Q: The target is a sigma factor from Bacillales, possibly just one domain of it: MNIKLGLVARAKAGDSDAFQMLIHQEKANLYKMAFVYTRNEDDALEVFQETVYKALISISTLKDDQYVTTWLTRVLINTSVQHRGSGLSFRGLV

The starting binder is an antibody Fv: VH: QVQLVQSEAEVKKPGSSVKVSCKASGGIFSILIISWVRQAPGQGLEWMGGIFPLLDITNYAQKFQGRVTITADKSTSTAYMELSSLRSEDTAVYYCARGSLLGLSPKFNALAYWGQGTLVTVSS VL: DIQMTQSPSSLSASVGDRVTITCRASQSIRNALNWYQQKPGKAPKLLIYAAKKLESGVPSRFSGSGSGTDFTLTISSLQPEDFATYYCQQTTPRGRTFGQGTKVEIK

Here is the predicted structure of the unmutated complex.
Amino acid sequence: MNIKLGLVARAKAGDSDAFQMLIHQEKANLYKMAFVYTRNEDDALEVFQETVYKALISISTLKDDQYVTTWLTRVLINTSVQHRGSGLSFRGLV
Amino acid sequence: QVQLVQSEAEVKKPGSSVKVSCKASGGIFSILIISWVRQAPGQGLEWMGGIFPLLDITNYAQKFQGRVTITADKSTSTAYMELSSLRSEDTAVYYCARGSLLGLSPKFNALAYWGQGTLVTVSS
Amino acid sequence: DIQMTQSPSSLSASVGDRVTITCRASQSIRNALNWYQQKPGKAPKLLIYAAKKLESGVPSRFSGSGSGTDFTLTISSLQPEDFATYYCQQTTPRGRTFGQGTKVEIK
């Protein structure tokens, strides 16, 4: 709670260790959600990794630190949709 | 700057195992996928597998399933590839390689950074 | 696993020639295809990713084309430093397989 808000503030300031600790707290839910959208473990890993990177480069734009979990979830959902639309999903090819 | 520095060359006997290390510097280690690729003398490139250290998720090529184990130590920013039951045809240069960052470019499966390679010789 | 077949296995060309290397996947990989250059004694170097996108620092004489199963690397005007072996790689979870390589020799 207070520790998480501290991590968000540090991550927004460019602290890479804080960012990694923040993602550690969220990783299980984010990865499960990526799997729900991709229904393939390798595609889920790709979506999760892209989500983490997008969050890294844009976390400074998060207006209210309390909503970091909702914000991360939104980044993941948008990434999952873009991944499917780009034709990088191989679920249907097998 | 991203750098991948591998352990030194090794000479092994058939039936033994080898464990090659790959120390990463630069970037955020736990969110980077580390891949292992080998090349036998005069032969082409062969993808062996990779690891996502943050989630400790591995993926292996079917050819190496059951013989290869890939691990990562986040505290030292080091990935490892262990190949067991060595045969003479396992004589090769073993590379670690890292994918590119996502989001700015869809490069996450492109191996943009490579280690110097580690020669493993399996002598009969 | 998806198999990748490269052709030709080798070729000889003169400086200034247009060189074309092809790569065929055993099933559709859409645009999940990279090209690498490797010089003797050195690690491979990424040239092209996502079939067509040029990696930073790679000369514009290199280009990639294709989608689905048939892909092409083109060197529009071969230079002496382009003497190397070229590999395609499919990047799907089905083996992330390399082609067998194409050796380009300068005459």

Where do they meet?

A: Mostly on the target's helices, which present hydrophobic residues such as Leu45, Phe48 and Tyr53, polar Gln20 and Gln49, and several charged side chains. A target loop around Phe90 also takes part. Structures and binding changes alike are computer predictions, not laboratory measurements. Binder residues carry H: for heavy chain or L: for light, and target residues have no prefix. Numbering runs sequentially along each chain.

Q: What does L:Ile29Val do in CDR-L1?

A: Predicted binding stays about the same. The isoleucine only grazes Phe90, and the smaller valine, in a shifted pose, only grazes Leu88. The starting design remains the current lead.

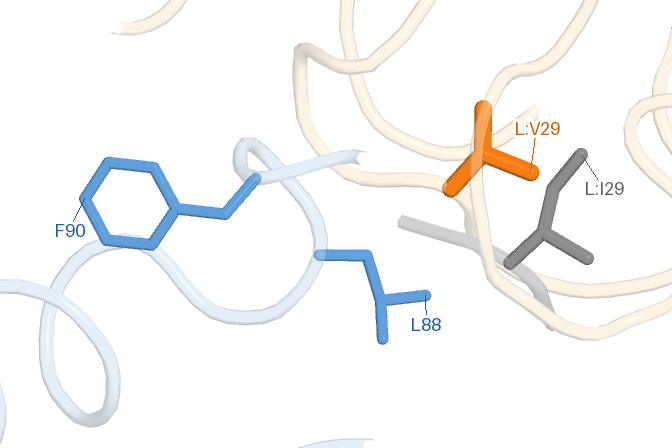
L:Ile29Val near Leu88 and Phe90, with the old side chain gray, the new one orange and target residues blue. The close-ups each come from a single predicted structure, whose polar contacts are dashed; the text counts only contacts that most of the models share.

Q: And H:Gly103Leu in CDR-H3?

A: The modelled interface deteriorates, so the swap is dropped. The glycine lightly touches Tyr53, while the mutant cannot be placed reliably. Leucine may be too bulky here, but no contacts are available to confirm that.

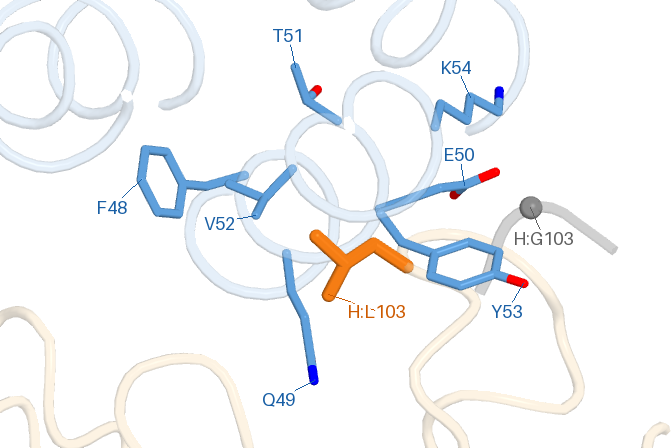
H:Gly103Leu laid onto the earlier pose, beside target residues Phe48 through Lys54.

Q: What about H:Leu32Pro in CDR-H1 with H:Leu101Arg and H:Leu104Pro in CDR-H3?

A: The prediction hardly changes, and the current lead stays. Position H:32 has no stable contact either way. Arginine merely brushes Tyr53, where H:Leu101 packs, and H:Pro104 loses the leucine's faint touch on that ring. The pose moves, taking H:Leu54 off His24.

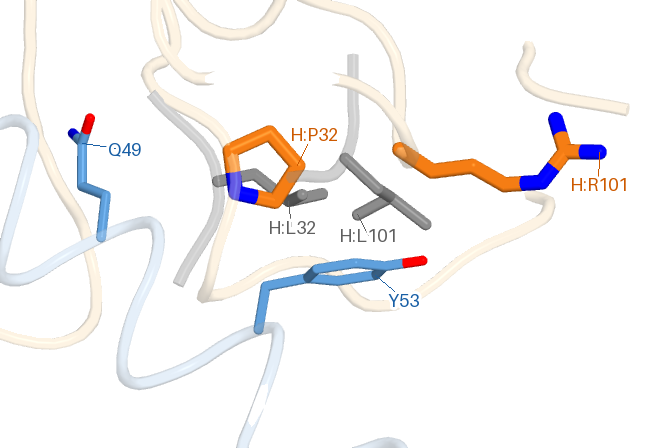
H:Leu101Arg and H:Leu32Pro, shown with Gln49 and Tyr53.

Q: How does H:Phe52Leu fare in CDR-H2?

A: It comes out about level and is not kept. Phenylalanine lies against Leu45, Phe48 and Gln49, whereas leucine retains only Phe48. That hydrophobic contact may be the main job of this position.

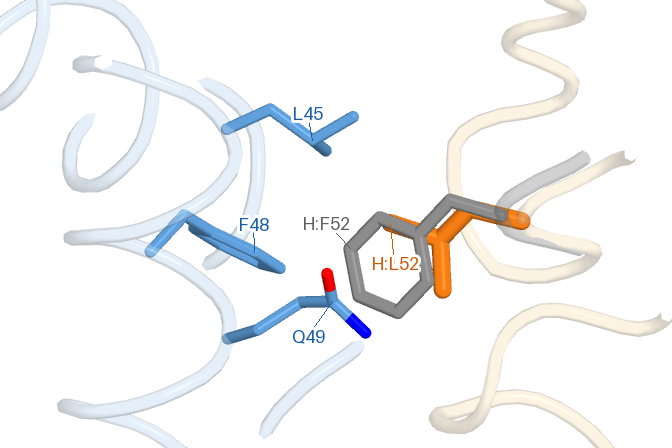
H:Phe52Leu beside Leu45, Phe48 and Gln49.

Q: What happens with H:Ile28Thr in CDR-H1?

A: The modelled interface holds steady, leaving the current lead in place. Isoleucine rests on Ser16 and Gln20, while the smaller, polar threonine just skims Gln20 and Leu56. The binder shifts and L:Arg30 leaves Gly87, so this packing appears dispensable.

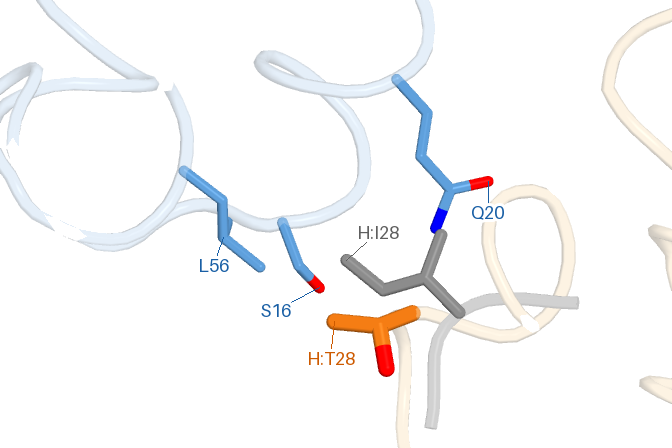
H:Ile28Thr with Ser16, Gln20 and Leu56.

Q: And L:Arg96Lys in CDR-L3?

A: This mutant is predicted to bind about as well, and is set aside. Arginine forms a salt bridge with Glu46; lysine keeps the charge but finds no lasting partner. In the altered pose, H:Leu54 stops packing against His24 and Lys27, and L:Arg30 against Gly87. The contacts don't explain why these losses cost so little.

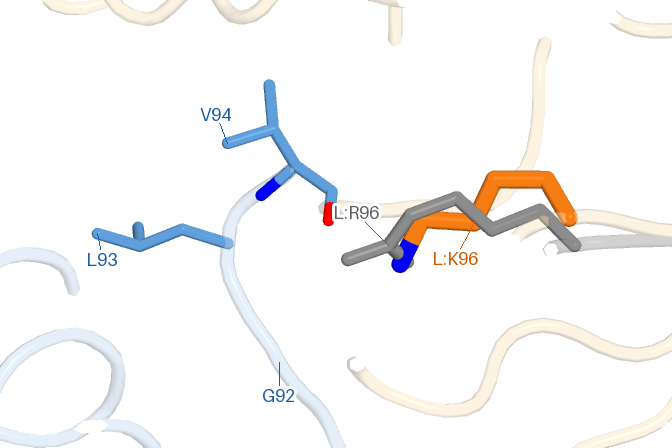
L:Arg96Lys with Gly92, Leu93 and Val94, the old binder laid onto the new pose.

Q: What comes of pairing H:Leu101Val with H:Gly103Val?

A: The pair is predicted to bind worse and is discarded. Both original residues lie by Tyr53, and the mutant has no trustworthy pose. Two beta-branched side chains might constrain CDR-H3 awkwardly, though neither swap can be blamed alone.

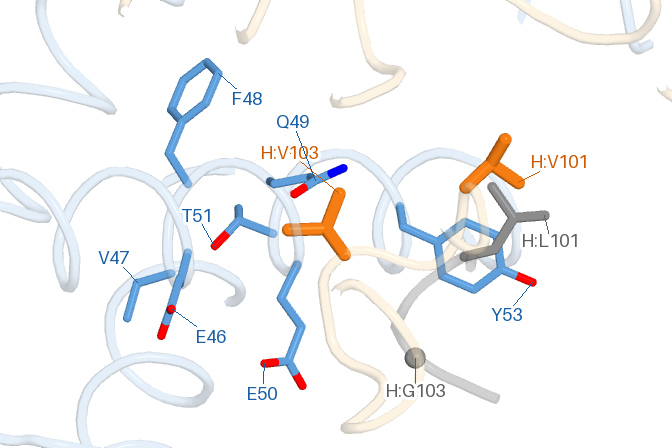
H:Gly103Val and H:Leu101Val laid onto the earlier pose, near Gln49, Glu50 and Tyr53.

Q: How about H:Leu55Thr, H:Phe108Ile and L:Pro93Thr, in CDR-H2, CDR-H3 and CDR-L3?

A: There is little net change, and none is kept. H:Thr55 holds Phe48 but gives up Lys27 and Tyr31, while H:108 stays marginal. L:Thr93 adds hydrogen bonds to Asp42 and packing on Leu45 to proline's Asp42 contact. The pose shifts, and H:Leu54 and L:Arg30 lose packing, so gains and losses may cancel.

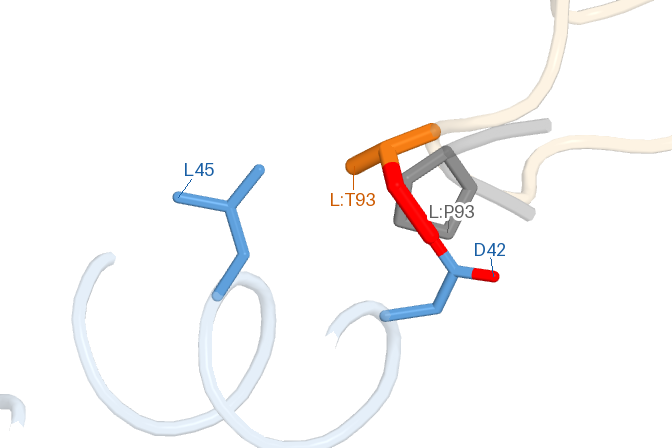
L:Pro93Thr with Asp42 and Leu45, the old binder laid onto the new pose.

Q: And H:Ile28Arg together with L:Thr91Arg and L:Pro93Phe?

A: Here the modelled interface deteriorates, and the current lead stands. Beforehand, H:Ile28 sits against Ser16 and Gln20, L:Thr91 grazes Glu46, and L:Pro93 rests on Asp42. All three replacements are larger, but without a dependable pose, crowding is only a guess.

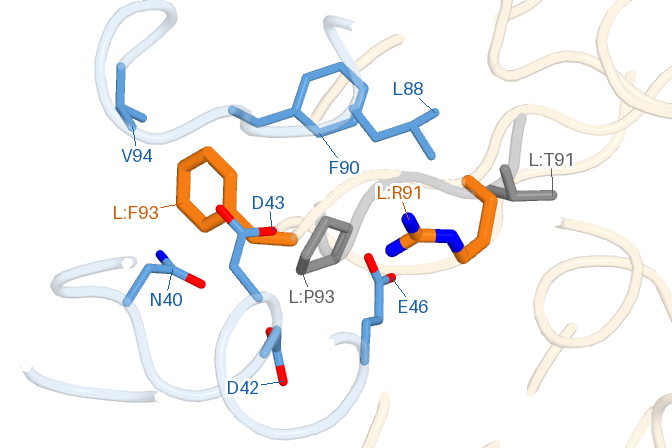
L:Pro93Phe and L:Thr91Arg laid onto the earlier pose, near Asp42, Glu46 and Phe90.

Q: What does H:Leu101Trp do?

A: Predicted binding is essentially unchanged, so leucine stays. Tryptophan keeps the Tyr53 packing, reaches Gln49 and adds a backbone hydrogen bond to Tyr53. However, the binder moves, parting H:Ile57 from Tyr31 and L:Arg30 from Gly87, which may offset the larger ring's gains.

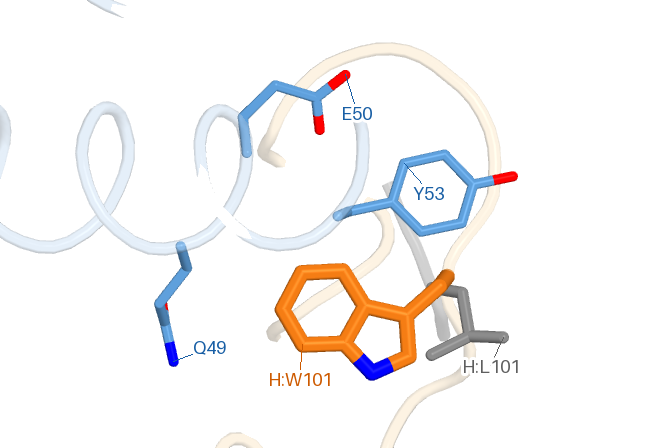
H:Leu101Trp beside Gln49, Glu50 and Tyr53.

Q: What about H:Ile57Lys in CDR-H2?

A: The modelled interface improves, and this mutant becomes the current lead. Isoleucine packs against Tyr31 and Leu45. Lysine still lies on Tyr31 and also forms a salt bridge with Glu41. Its hydrocarbon stem and charged tip probably suit a spot where an aromatic ring adjoins an acid. Elsewhere, L:Pro93 gains contact with Phe90.

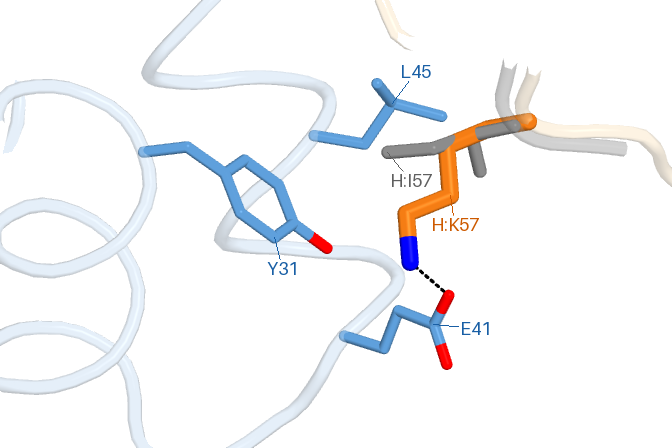
H:Ile57Lys with Tyr31, Glu41 and Leu45.

Q: How does L:Pro93Asn fare on that background?

A: It makes no real difference and is not adopted. Proline touches Asp42 and Phe90; asparagine packs against Asp42 and hydrogen-bonds to it. As the pose shifts, both this position and L:Thr92 lose Phe90, perhaps an even trade of nonpolar for polar contact.

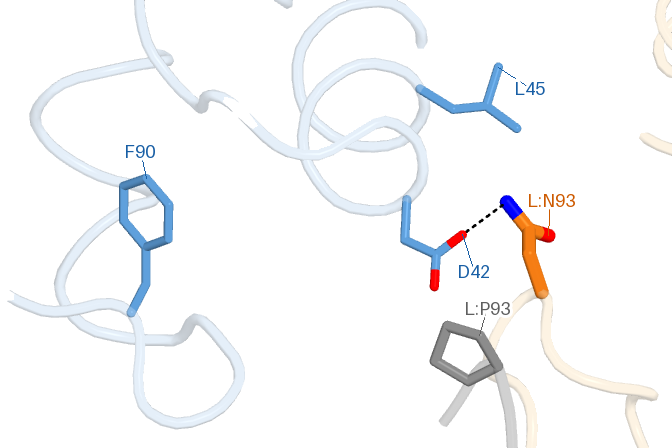
L:Pro93Asn beside Asp42, Leu45 and Phe90.

Q: And L:Pro93Trp?

A: The prediction is again about level, so proline remains. Tryptophan keeps Asp42 and exchanges Phe90 for Leu45, one hydrophobic neighbour for another. A large ring evidently can fit here.

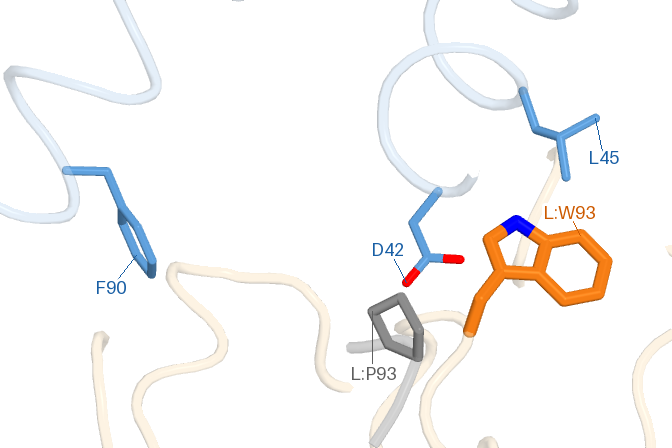
L:Pro93Trp beside Asp42, Leu45 and Phe90.

Q: What happens with H:Asn109Arg in CDR-H3?

A: It is predicted to bind better and joins H:Ile57Lys in the current lead. Asparagine's hydrogen bond to Glu46 becomes a salt bridge, plausibly a better match for this acidic stretch. L:Arg96 also regains its bridge to Glu46, H:Ile31 picks up Phe19, and H:Leu101 reaches Leu56.

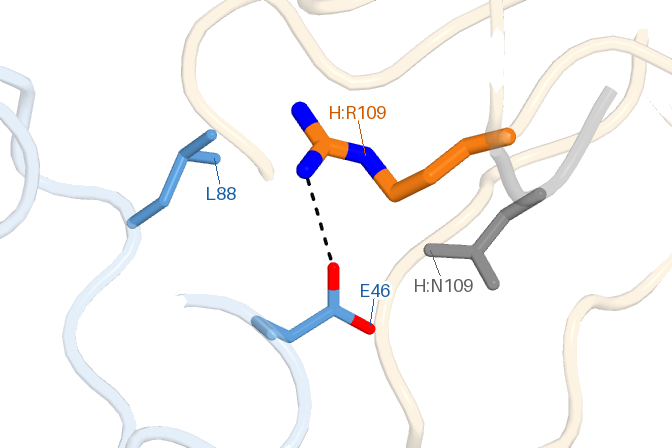
H:Asn109Arg with Glu46 and Leu88.

Q: What does L:Pro93Asn do with H:Arg109 present?

A: Now the modelled interface deteriorates, and proline is retained. Its packing on Asp42 and Phe90 gives way to glancing contact with Asn40 and Asp42. The shifted binder gains a hydrogen bond from H:Asn59 to Asp42, a salt bridge from H:Arg109 to Asp43, and H:Leu101 packing on Tyr53. But H:Ser30 loses its backbone hydrogen bond to Gln20, H:Ile31 loses Phe19, and H:Leu101 loses Leu56. This swap's effect seems to depend on its surroundings.

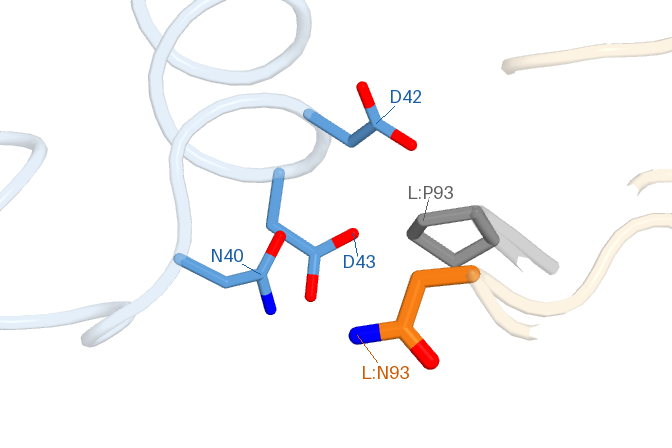
L:Pro93Asn with Asn40, Asp42 and Asp43, the old binder laid onto the new pose.

Q: How about H:Leu54Ile in CDR-H2 with H:Gly103Val and H:Pro106Phe in CDR-H3?

A: Together they improve the modelled interface, and all three enter the current lead. H:Ile54 trades packing on Lys27 for Ile23, keeping His24, Phe48 and the backbone hydrogen bond to Lys27. H:Val103 has no stable contact, losing the backbone hydrogen bond that glycine by now makes to Tyr53.

Where proline has no steady partner, H:Phe106 covers Gln49, Glu50 and Tyr53. In the new pose H:Phe108 leaves Gln49 and Glu50, and H:Leu101 settles on Tyr53. The added ring is a plausible contributor, but no mutant isolates it.

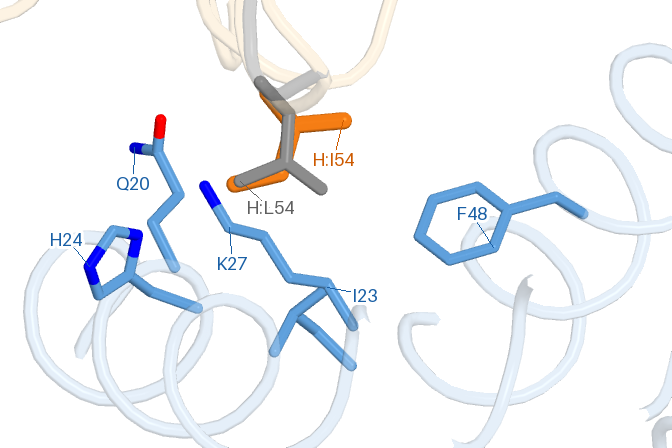
H:Leu54Ile among Gln20, Ile23, His24, Lys27 and Phe48.

Q: And H:Ile28Leu with H:Ile33Thr, both in CDR-H1?

A: This mutant is predicted to bind better, and both swaps are kept. Leucine meets Ser16, Gln20 and Leu56, just as the isoleucine it replaces does. Threonine turns packing against Gln49 into a hydrogen bond, and L:Thr92 gains Leu93. A hydroxyl may suit the glutamine's amide, though the two swaps' effects cannot be separated.

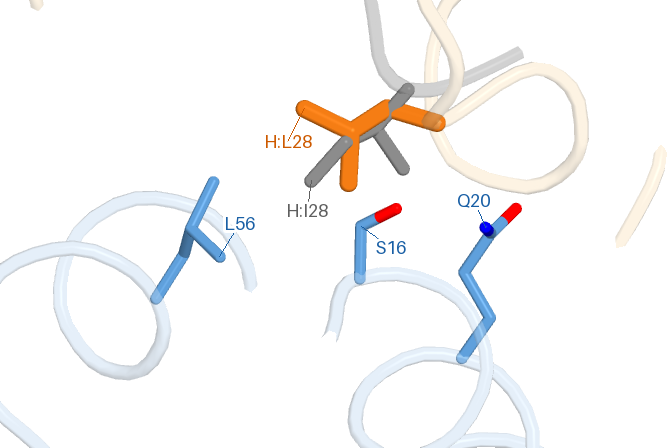
H:Ile28Leu with Ser16, Gln20 and Leu56.

Q: Which design comes out best overall?

A: The one carrying H:Ile28Leu, H:Ile33Thr, H:Leu54Ile, H:Ile57Lys, H:Gly103Val, H:Pro106Phe and H:Asn109Arg, with its light chain unchanged. It is predicted to bind far better than the start, with a confidently modelled interface: VH: QVQLVQSEAEVKKPGSSVKVSCKASGGLFSILTISWVRQAPGQGLEWMGGIFPILDKTNYAQKFQGRVTITADKSTSTAYMELSSLRSEDTAVYYCARGSLLVLSFKFRALAYWGQGTLVTVSS VL: DIQMTQSPSSLSASVGDRVTITCRASQSIRNALNWYQQKPGKAPKLLIYAAKKLESGVPSRFSGSGSGTDFTLTISSLQPEDFATYYCQQTTPRGRTFGQGTKVEIK

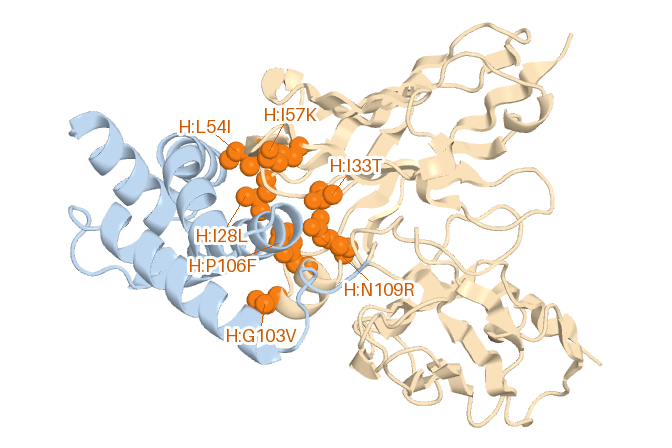
The whole final complex, target pale blue and binder pale orange, with side chains that differ from the start as orange spheres.

Q: So what does this target want from a binder?

A: The predictions favor hydrophobic packing supported by well-placed positive charges. The clearest evidence, from single swaps, is for lysine at H:57 facing Glu41 and arginine at H:109 facing Glu46. Nonpolar side chains at H:52, H:54 and H:55 surround Phe48, those at H:28 and H:31 cover Leu56, Phe19 and Val52, and H:Leu101, H:Val103 and H:Phe106 end up against Tyr53. Small hydroxyl residues at H:30 and H:33 hydrogen-bond to Gln20 and Gln49, while L:Thr92 and L:Pro93 hold Phe90.

They disfavor leucine at H:103, valines at both H:101 and H:103, the combination of H:Arg28, L:Arg91 and L:Phe93, and asparagine at L:93 once H:Arg109 is present. Extra local contacts often bring no predicted gain when others are lost, so judge each swap across the whole interface.